Engineer: The target is a HicB family antitoxin of a type II toxin-antitoxin system from Bacillota, possibly just one domain: MKNNSYVYPAILSYESDGISIEFPDLPGCLPCANNIDEAIKNSKEAMALHLYDLEESNKEIPEPSSIDNIKLEKNETLLLVKVNMSLFRDDILNGKKEAPPPCTAGEDFKTVNPPHSS

The starting minibinder is: SSEAYREALELLERLDEVVDDEQIDLIQERFAEIREKATGEDARILRAISARFARRIERVLQRRQ

A model of the two together, with the target as the first chain:
């Protein structure tokens, strides 16, 4: 099932060396950024690519979590990310899209625990 | 302290007039900047209204799908 657009919450974690981004509903979609402007841009690109891959693989598209069920730590903020999938698919077909490099691929870290768990 | 809260409320009001996804992105950016700079009581106030802000953004984004 392909939709024209999607909206998902993203959790931005402000750390000493940048902003780590995760989507509660999209495991493995883990962009990063150096500032909020970059975070918005990178989140859109990473989310669109992740959803495109799910669509092309005929995998289930998760429902977005309720904002009321998302708990944030002191160094975290919430960002609502919307992507226009029709425009994204067109850009893919025309060779205009490049996926942003993942800054935190998860597999490259020695730990997967949040730094603020205490 | 009340200045950060007043600015956050102005951002919420702008969401009722927004018709452009790019403007929504700018509003989210500004709220994040205000939160990042806030300390003490301002930080607590902005954290307390953050869910309300996010719900309004989500509603506006979904109206335009």
């Amino acid at each position: 099932m392909k939709n024209n657009s999607y909206v998902y919450p993203a959790i931005l974690s402000y750390e000493s060396d940048g902003i780590s981004i995760e989507f509660p509903d999209l495991p493995g979609c883990l962009p990063c950024a150096n500032n909020i402007d970059e975070a918005i841009k990178n989140s859109k690109e990473a989310m669109a690519l992740h959803l495109y891959d799910l669509e092309e693989s005929n995998k289930e598209i998760p429902e977005p979590s309720s904002i009321d069920n998302i708990k944030l730590e002191k160094n975290e903020t919430l960002l609502l990310v919307k992507v226009n999938m029709s425009l994204f698919r067109d850009d893919i077909l025309n060779g205009k899209k490049e996926a942003p490099p993942p800054c935190t691929a998860g597999e490259d870290f020695k730990t997967v625990n949040p730094p603020h768990s205490s | 302290s009340s200045e950060a809260y007043r600015e956050a409320l102005e951002l919420l009001e702008r969401l009722d007039e927004v018709v452009d996804d790019e403007q929504i992105d700018l509003i989210q950016e500004r709220f994040a900047e205000i939160r990042e700079k806030a300390t003490g009581e301002d930080a607590r106030i902005l954290r307390a209204i953050s869910a309300r802000f996010a719900r309004r953004i989500e509603r506006v984004l979904q109206r335009r799908q």

Where do they meet?

Analyst: The binder's second and third helices cover target strand residues, including Val7, Tyr14 and Thr77 through Leu80, and helical residues Ile36, Ile40 and Ile67. The target's Asp37, Lys44, Asp68 and Lys82 add charge. Every structure and outcome here is computed, with no binding measurements behind it.

Engineer: The starting binder is our reference. The first candidate changes glutamate 29 to tyrosine and arginine 47 to methionine. Glu29 lies against target Ile36 and the like-charged Asp37, while Arg47 grazes Lys74. Does this hurt or help binding?

Analyst: It hurts, in the prediction. Tyr29 adds target Ile40 and Met47 rests on Lys74, so the contacts don't explain the loss.

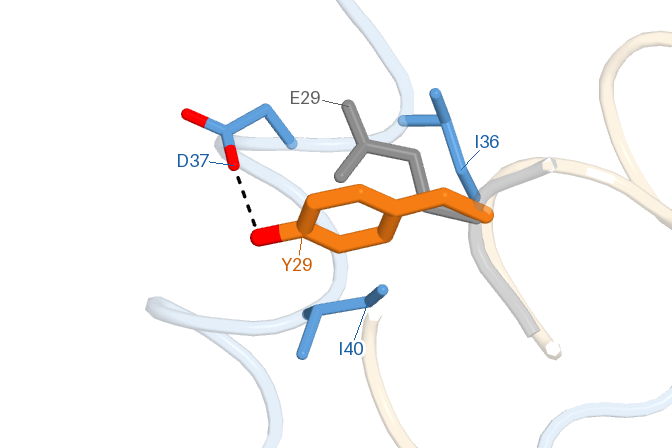
Glutamate 29 to tyrosine by Ile36, Asp37 and Ile40, with the old side chain gray, the new orange and target residues blue. Each close-up shows one of several predicted models, with close polar atoms joined by dashes; the description keeps to bonds found in a majority of the models.

Engineer: Take alanine 32 to glycine, glutamate 33 to histidine and arginine 35 to lysine. Ala32 rests on target Ile36, Glu33 brushes it, and Arg35 hydrogen-bonds to Thr77 and the Glu76 backbone. Which way does binding move?

Analyst: Predicted binding stays flat. His33 gains a hydrogen bond to target Asp37, Lys35 keeps only Thr77, and Gly32 hardly reaches Ile36. Gains and losses may cancel.

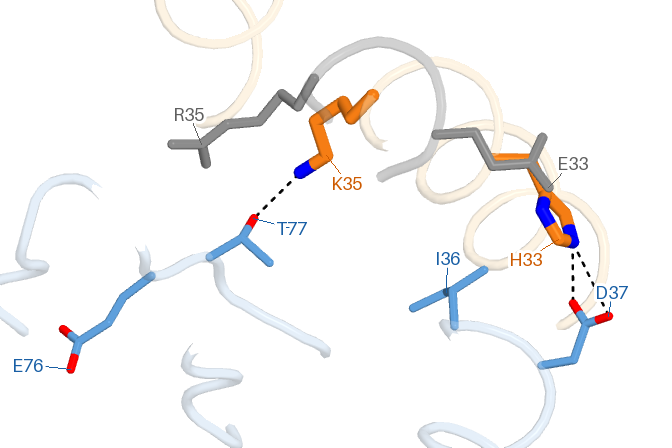
Arginine 35 to lysine and glutamate 33 to histidine, with target Ile36, Asp37, Glu76 and Thr77.

Engineer: Do glutamine 28 to phenylalanine and arginine 47 to glutamate push affinity up or down? Gln28 lies on target Leu79 and Leu80, hydrogen-bonding to the latter's backbone. Arg47 skims Lys74.

Analyst: Far down, by prediction, with no reliable pose. Phenylalanine cannot make that side-chain hydrogen bond, but either edit could be responsible.

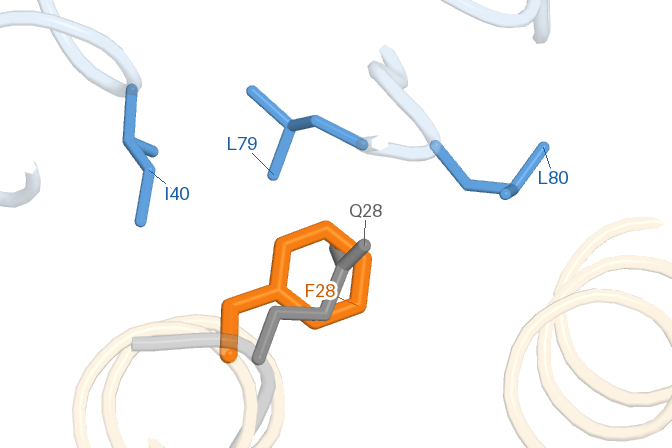
Glutamine 28 to phenylalanine, overlaid on the earlier pose, with target Ile40, Leu79 and Leu80.

Engineer: Rank glutamate 58 to leucine against the reference. Glu58, on the third helix, lies against target Ile67 and Leu80.

Analyst: The variant is predicted to be stronger and becomes the reference. Leu58 touches the same residues, probably sparing the cost of burying a charge against hydrophobic side chains.

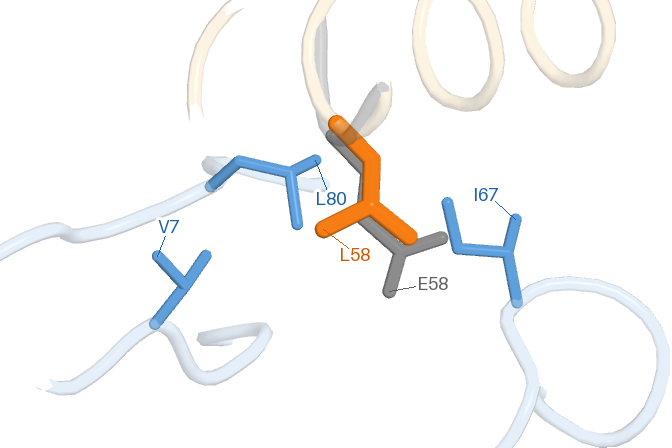
Glutamate 58 to leucine, with target Val7, Ile67 and Leu80.

Engineer: Ala54 lightly touches target Ile67, Leu78 and Leu80. Would a colleague who expects weaker binding from alanine 54 to glutamate find support?

Analyst: Yes, predicted binding is far weaker, and no dependable pose emerges. A carboxylate here would likely shed water without finding a polar partner.

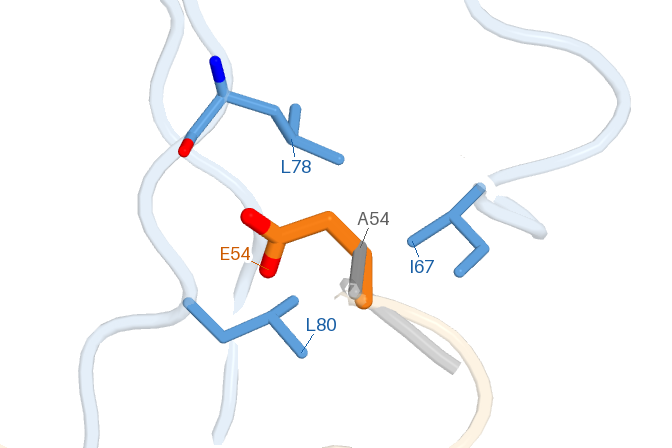
Alanine 54 to glutamate, with target Ile67, Leu78 and Leu80.

Engineer: Do serine 50 to tyrosine and leucine 61 to phenylalanine help or hurt? Ser50 has no lasting contact. Leu61 meets target Val7, Leu80 and Lys82, and its backbone hydrogen-bonds to Lys82.

Analyst: They hurt badly in the model. Tyr50 gains packing and a hydrogen bond at target Leu78, while Phe61 loses Leu80 and the bond to Lys82. Either ring may fit poorly.

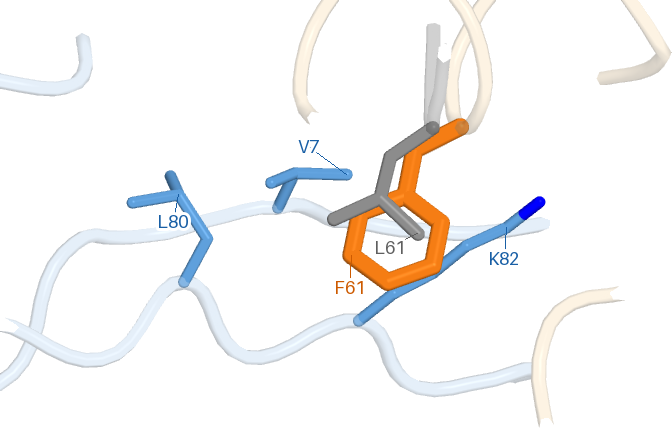
Leucine 61 to phenylalanine, with target Val7, Leu80 and Lys82.

Engineer: Where does binding go with glutamate 29 to aspartate and arginine 55 to tyrosine? Glu29 touches target Ile36, Asp37 and Ile40. Arg55 rests on Ile67 and forms a salt bridge with Asp68.

Analyst: Steeply downward, as computed, leaving no trustworthy pose. Tyrosine cannot keep the salt bridge, a plausible cause, though the edits aren't separated.

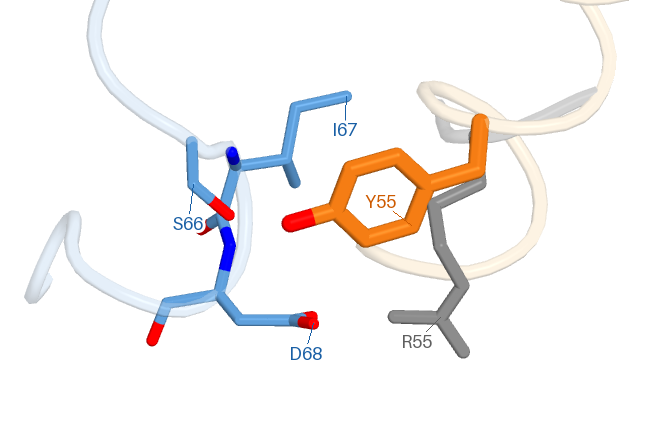
Arginine 55 to tyrosine, overlaid on the earlier pose, with target Ser66, Ile67 and Asp68.

Engineer: What is your view of alanine 32 to leucine with alanine 51 to leucine, up or down? Ala32 contacts target Ile36, and Ala51 just reaches Ile67.

Analyst: Up, the predictions say, and this becomes the reference. Leu32 sits on target Ile36, as binder Glu36 now does too, and Leu51 settles on Ile67. Together the leucines probably bury more nonpolar surface.

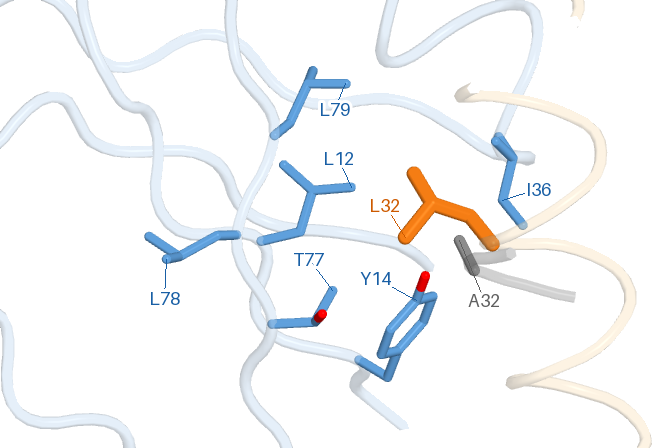
Alanine 32 to leucine, with target residues including Tyr14, Ile36 and Leu79.

Engineer: How do isoleucine 27 to leucine and arginine 64 to asparagine rank against the reference? Ile27 makes no persistent contact, and Arg64, in a loop, brushes target Lys82.

Analyst: They look equivalent in the model. Neither new residue holds on to the target, suggesting peripheral positions. Elsewhere, binder Leu32 gains contacts, while Leu61 loses target Leu80 and its bond to Lys82.

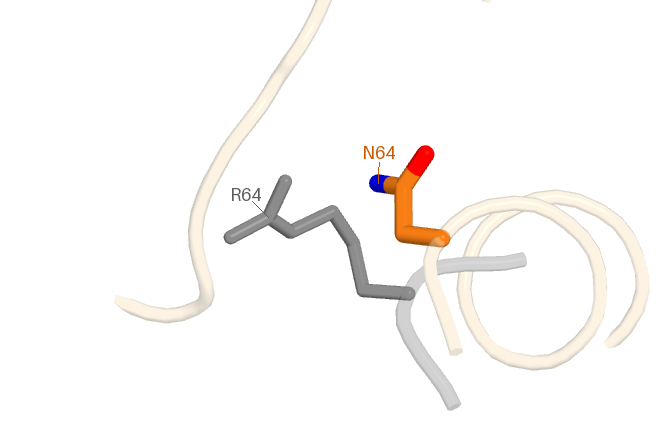
Arginine 64 to asparagine, with the old binder overlaid on the new pose and no target residue near enough to draw.

Engineer: Consider glutamine 28 to glutamate and leucine 51 to isoleucine. Gln28 has its packing and backbone partner at target Leu79 and Leu80, and Leu51 covers Ile67. Is a colleague's guess of poorer binding borne out?

Analyst: Yes, it is predicted to be poorer. Glu28 keeps the hydrogen bond but no longer packs against target Leu80, and Ile51 trades Ile67 for Leu72. The new charge or the altered branching could be the cost.

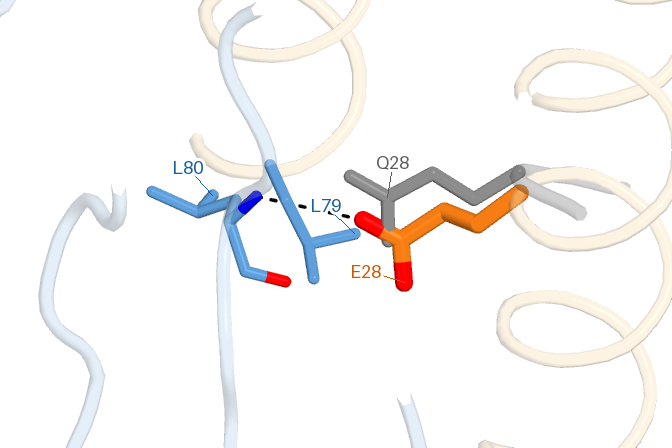
Glutamine 28 to glutamate, with target Leu79 and Leu80.

Engineer: Now glutamate 29 to tyrosine, arginine 55 to lysine and leucine 58 to arginine. Glu29 touches target Asp37 and Ile40, Arg55 meets Ile67 and Asp68, and Leu58 lies on Leu80. Help or harm?

Analyst: Neither, by prediction. Tyr29 keeps target Ile40, and Lys55 preserves the salt bridge. Arg58 packs against Ile67 and hydrogen-bonds to the Ser65 backbone, so its long chain may carry the charge clear of the hydrophobic patch.

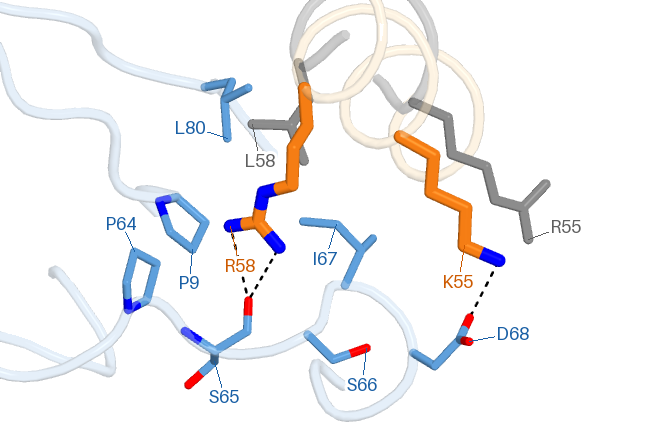
Leucine 58 to arginine and arginine 55 to lysine, with target residues including Ser65, Ile67, Asp68 and Leu80.

Engineer: Which direction follows from aspartate 25 to isoleucine and glutamine 28 to isoleucine? Asp25 pairs with target Lys44, and Gln28 lies along Leu79 and bonds to the Leu80 backbone.

Analyst: Sharply downward in the prediction, without a credible pose. Isoleucine can make neither polar link, and losing them together may unseat the second helix.

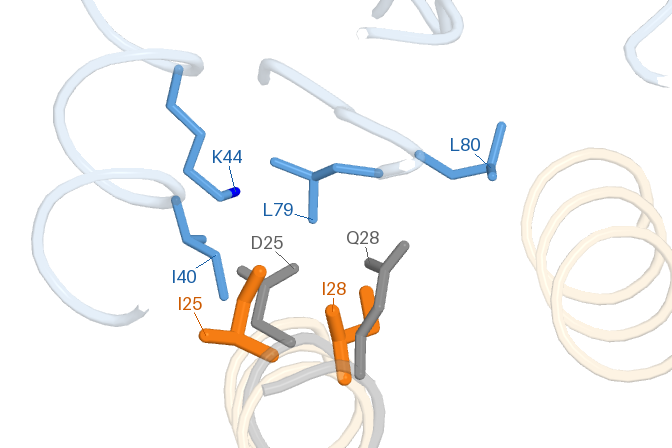
Glutamine 28 to isoleucine and aspartate 25 to isoleucine, overlaid on the earlier pose, with target Ile40, Lys44, Leu79 and Leu80.

Engineer: Do glutamine 28 to serine, leucine 51 to arginine and arginine 64 to glutamine raise or lower affinity? The old residues touch target Leu79 and Leu80, Ile67, and, faintly, Lys82, respectively.

Analyst: Neither, the model suggests. Ser28 loses the hydrogen bond, so that bond isn't indispensable. Arg51 may compensate, packing against target Ile67 and Leu78 and bonding to the Ile67 and Ile70 backbones. Gln64 still only skims Lys82.

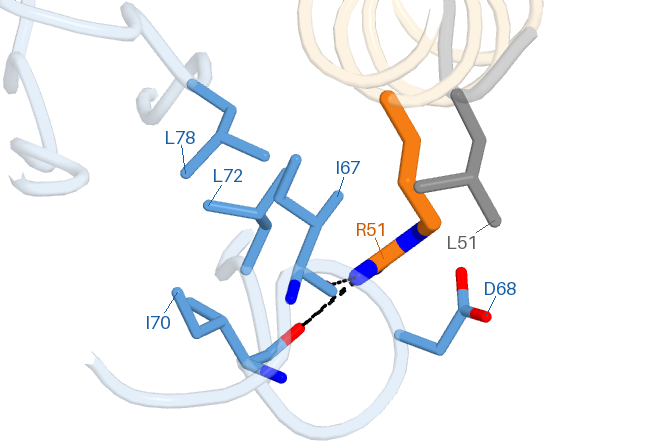
Leucine 51 to arginine, with target residues including Ile67, Ile70 and Leu78.

Engineer: Compare arginine 35 to glutamine plus alanine 54 to leucine with the reference. Arg35 hydrogen-bonds to target Thr77, and Ala54 grazes Ile67, Leu78 and Leu80.

Analyst: Their predicted binding is comparable, so the reference stays. Gln35 keeps the bond, and Leu54 nestles against target Leu78 and Leu80. There seems to be room for a larger nonpolar residue, though this pair shows no net gain.

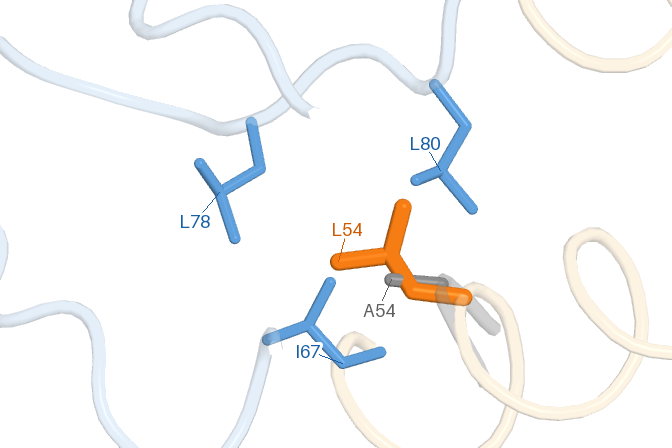
Alanine 54 to leucine, with target Ile67, Leu78 and Leu80.

Engineer: Leu32 rests on target Ile36. My colleague wonders whether leucine 32 to tyrosine binds more poorly, or no worse. Which is it?

Analyst: Much more poorly, as modelled. Tyr32 keeps target Ile36, adds Leu79 and hydrogen-bonds to the Leu78 backbone. Those contacts don't explain the drop, though the ring may be too bulky.

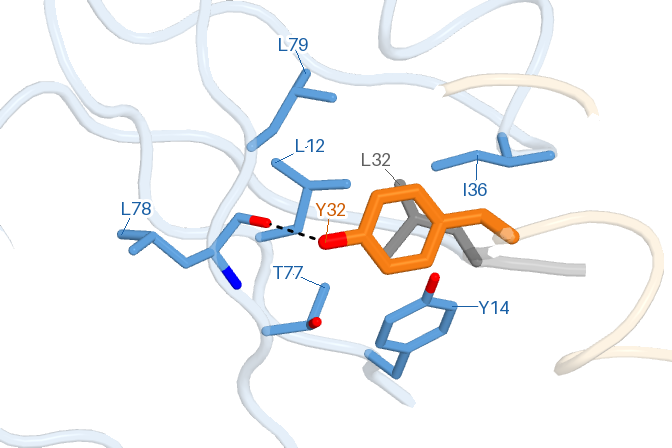
Leucine 32 to tyrosine, with target residues including Ile36, Leu78 and Leu79.

Engineer: Does glutamate 29 to serine hurt or help? Glu29 sits against target Ile40 and the like-charged Asp37.

Analyst: Neither, in the prediction. Ser29 gives up the packing and the repulsion, and hydrogen-bonds to target Asp37, apparently an even trade.

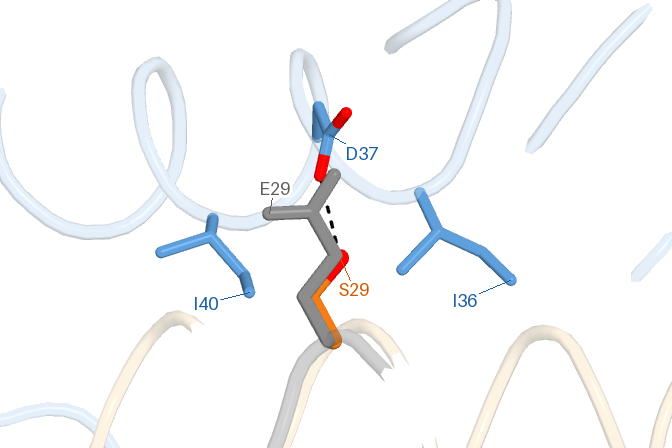
Glutamate 29 to serine, with target Ile36, Asp37 and Ile40.

Engineer: How does binding move with leucine 32 to tyrosine, glutamate 36 to tyrosine and leucine 58 to glutamate? Binder Leu32 and Glu36 touch target Ile36, and Leu58 touches Leu80.

Analyst: Far downward, by prediction. Tyr32 spreads over target Thr77 through Leu79, Tyr36 meets Tyr14, and Glu58 stays on Leu80. Both Tyr32 and Glu58 fare worse than leucine in single-edit comparisons, so Tyr36 can't be judged.

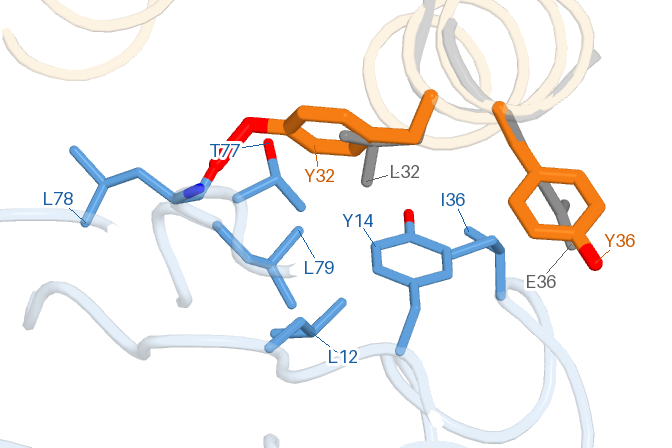
Leucine 32 to tyrosine and glutamate 36 to tyrosine, with target residues including Tyr14, Ile36, Leu78 and Leu79.

Engineer: Would you say glutamate 36 to arginine, alanine 54 to leucine and leucine 61 to methionine send affinity up or down? Glu36 touches target Ile36, Ala54 brushes Ile67, Leu78 and Leu80, and Leu61 meets Val7, Leu80 and Lys82.

Analyst: Up, as computed, making this the reference. Arg36 lies on target Tyr14, Leu54 covers Leu78 and Leu80, and Met61 keeps leucine's contacts, although Arg55 leaves Ile67. Better nonpolar fit and a cation beside an aromatic ring may contribute, but no edit is isolated.

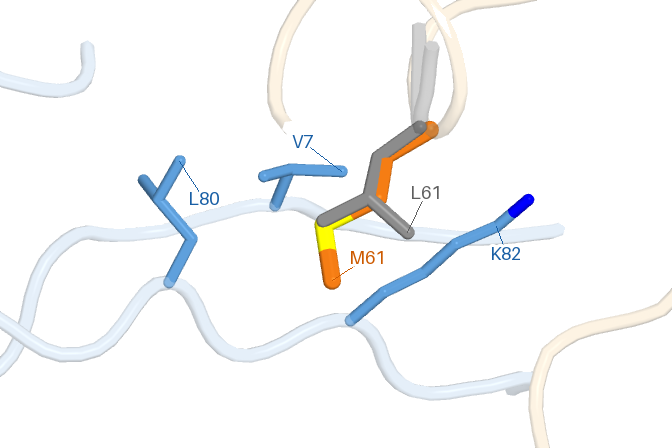
Leucine 61 to methionine, with target Val7, Leu80 and Lys82.

Engineer: Which is stronger, the reference or glutamate 29 to glutamine with arginine 36 to methionine? Glu29 touches target Ile36, Asp37 and Ile40, and Arg36 touches Tyr14.

Analyst: They are predicted to be about equal. Both new residues keep those partners, suggesting neither charge is essential.

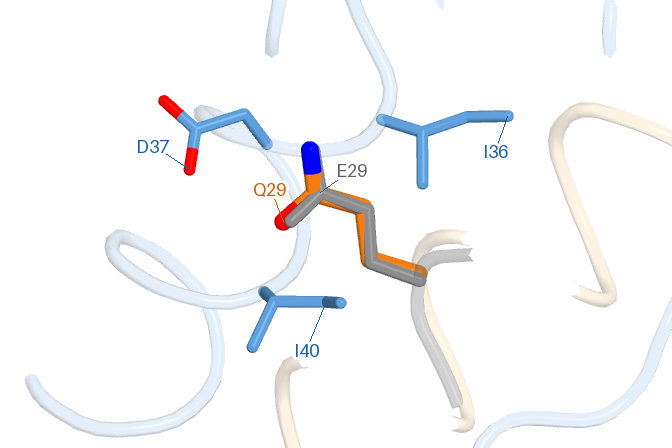
Glutamate 29 to glutamine, with target Ile36, Asp37 and Ile40.

Engineer: Which design is best overall?

Analyst: The standing reference, with Leu32, Arg36, Leu51, Leu54, Leu58 and Met61. Its modelled interface is confident, and it is predicted to bind far better than the start: SSEAYREALELLERLDEVVDDEQIDLIQERFLEIRRKATGEDARILRAISLRFLRRILRVMQRRQ

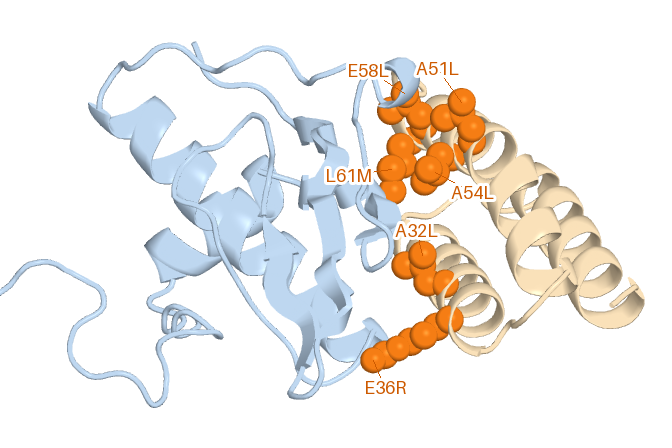
The final complex, with the target pale blue, the binder pale orange and side chains differing from the start as orange spheres.

Engineer: What does this target want from a binder?

Analyst: The predictions favor aliphatic side chains at binder positions 51, 54, 57, 58 and 61, covering target Val7, Ile67, Leu78 and Leu80, with leucine at 32 against Ile36. Arginine appears tolerable at 51 or 58, where it can reach the target's backbone.

They also favor retaining the polar links: binder Asp25 to target Lys44, Gln28 to the Leu80 backbone, and a positive residue at 55 for Asp68, although these are only tested alongside other edits. Asp21 pairs with target Lys82 but is never varied. Binder positions 29, 35 and 64 look more permissive, and 36 accepts arginine or methionine against Tyr14.

The clearest things to avoid are glutamate at 54 or 58 and tyrosine at 32. Bulky nonpolar residues at 28 and aromatic rings at 50, 55 or 61 are suspect, on evidence from combined edits only.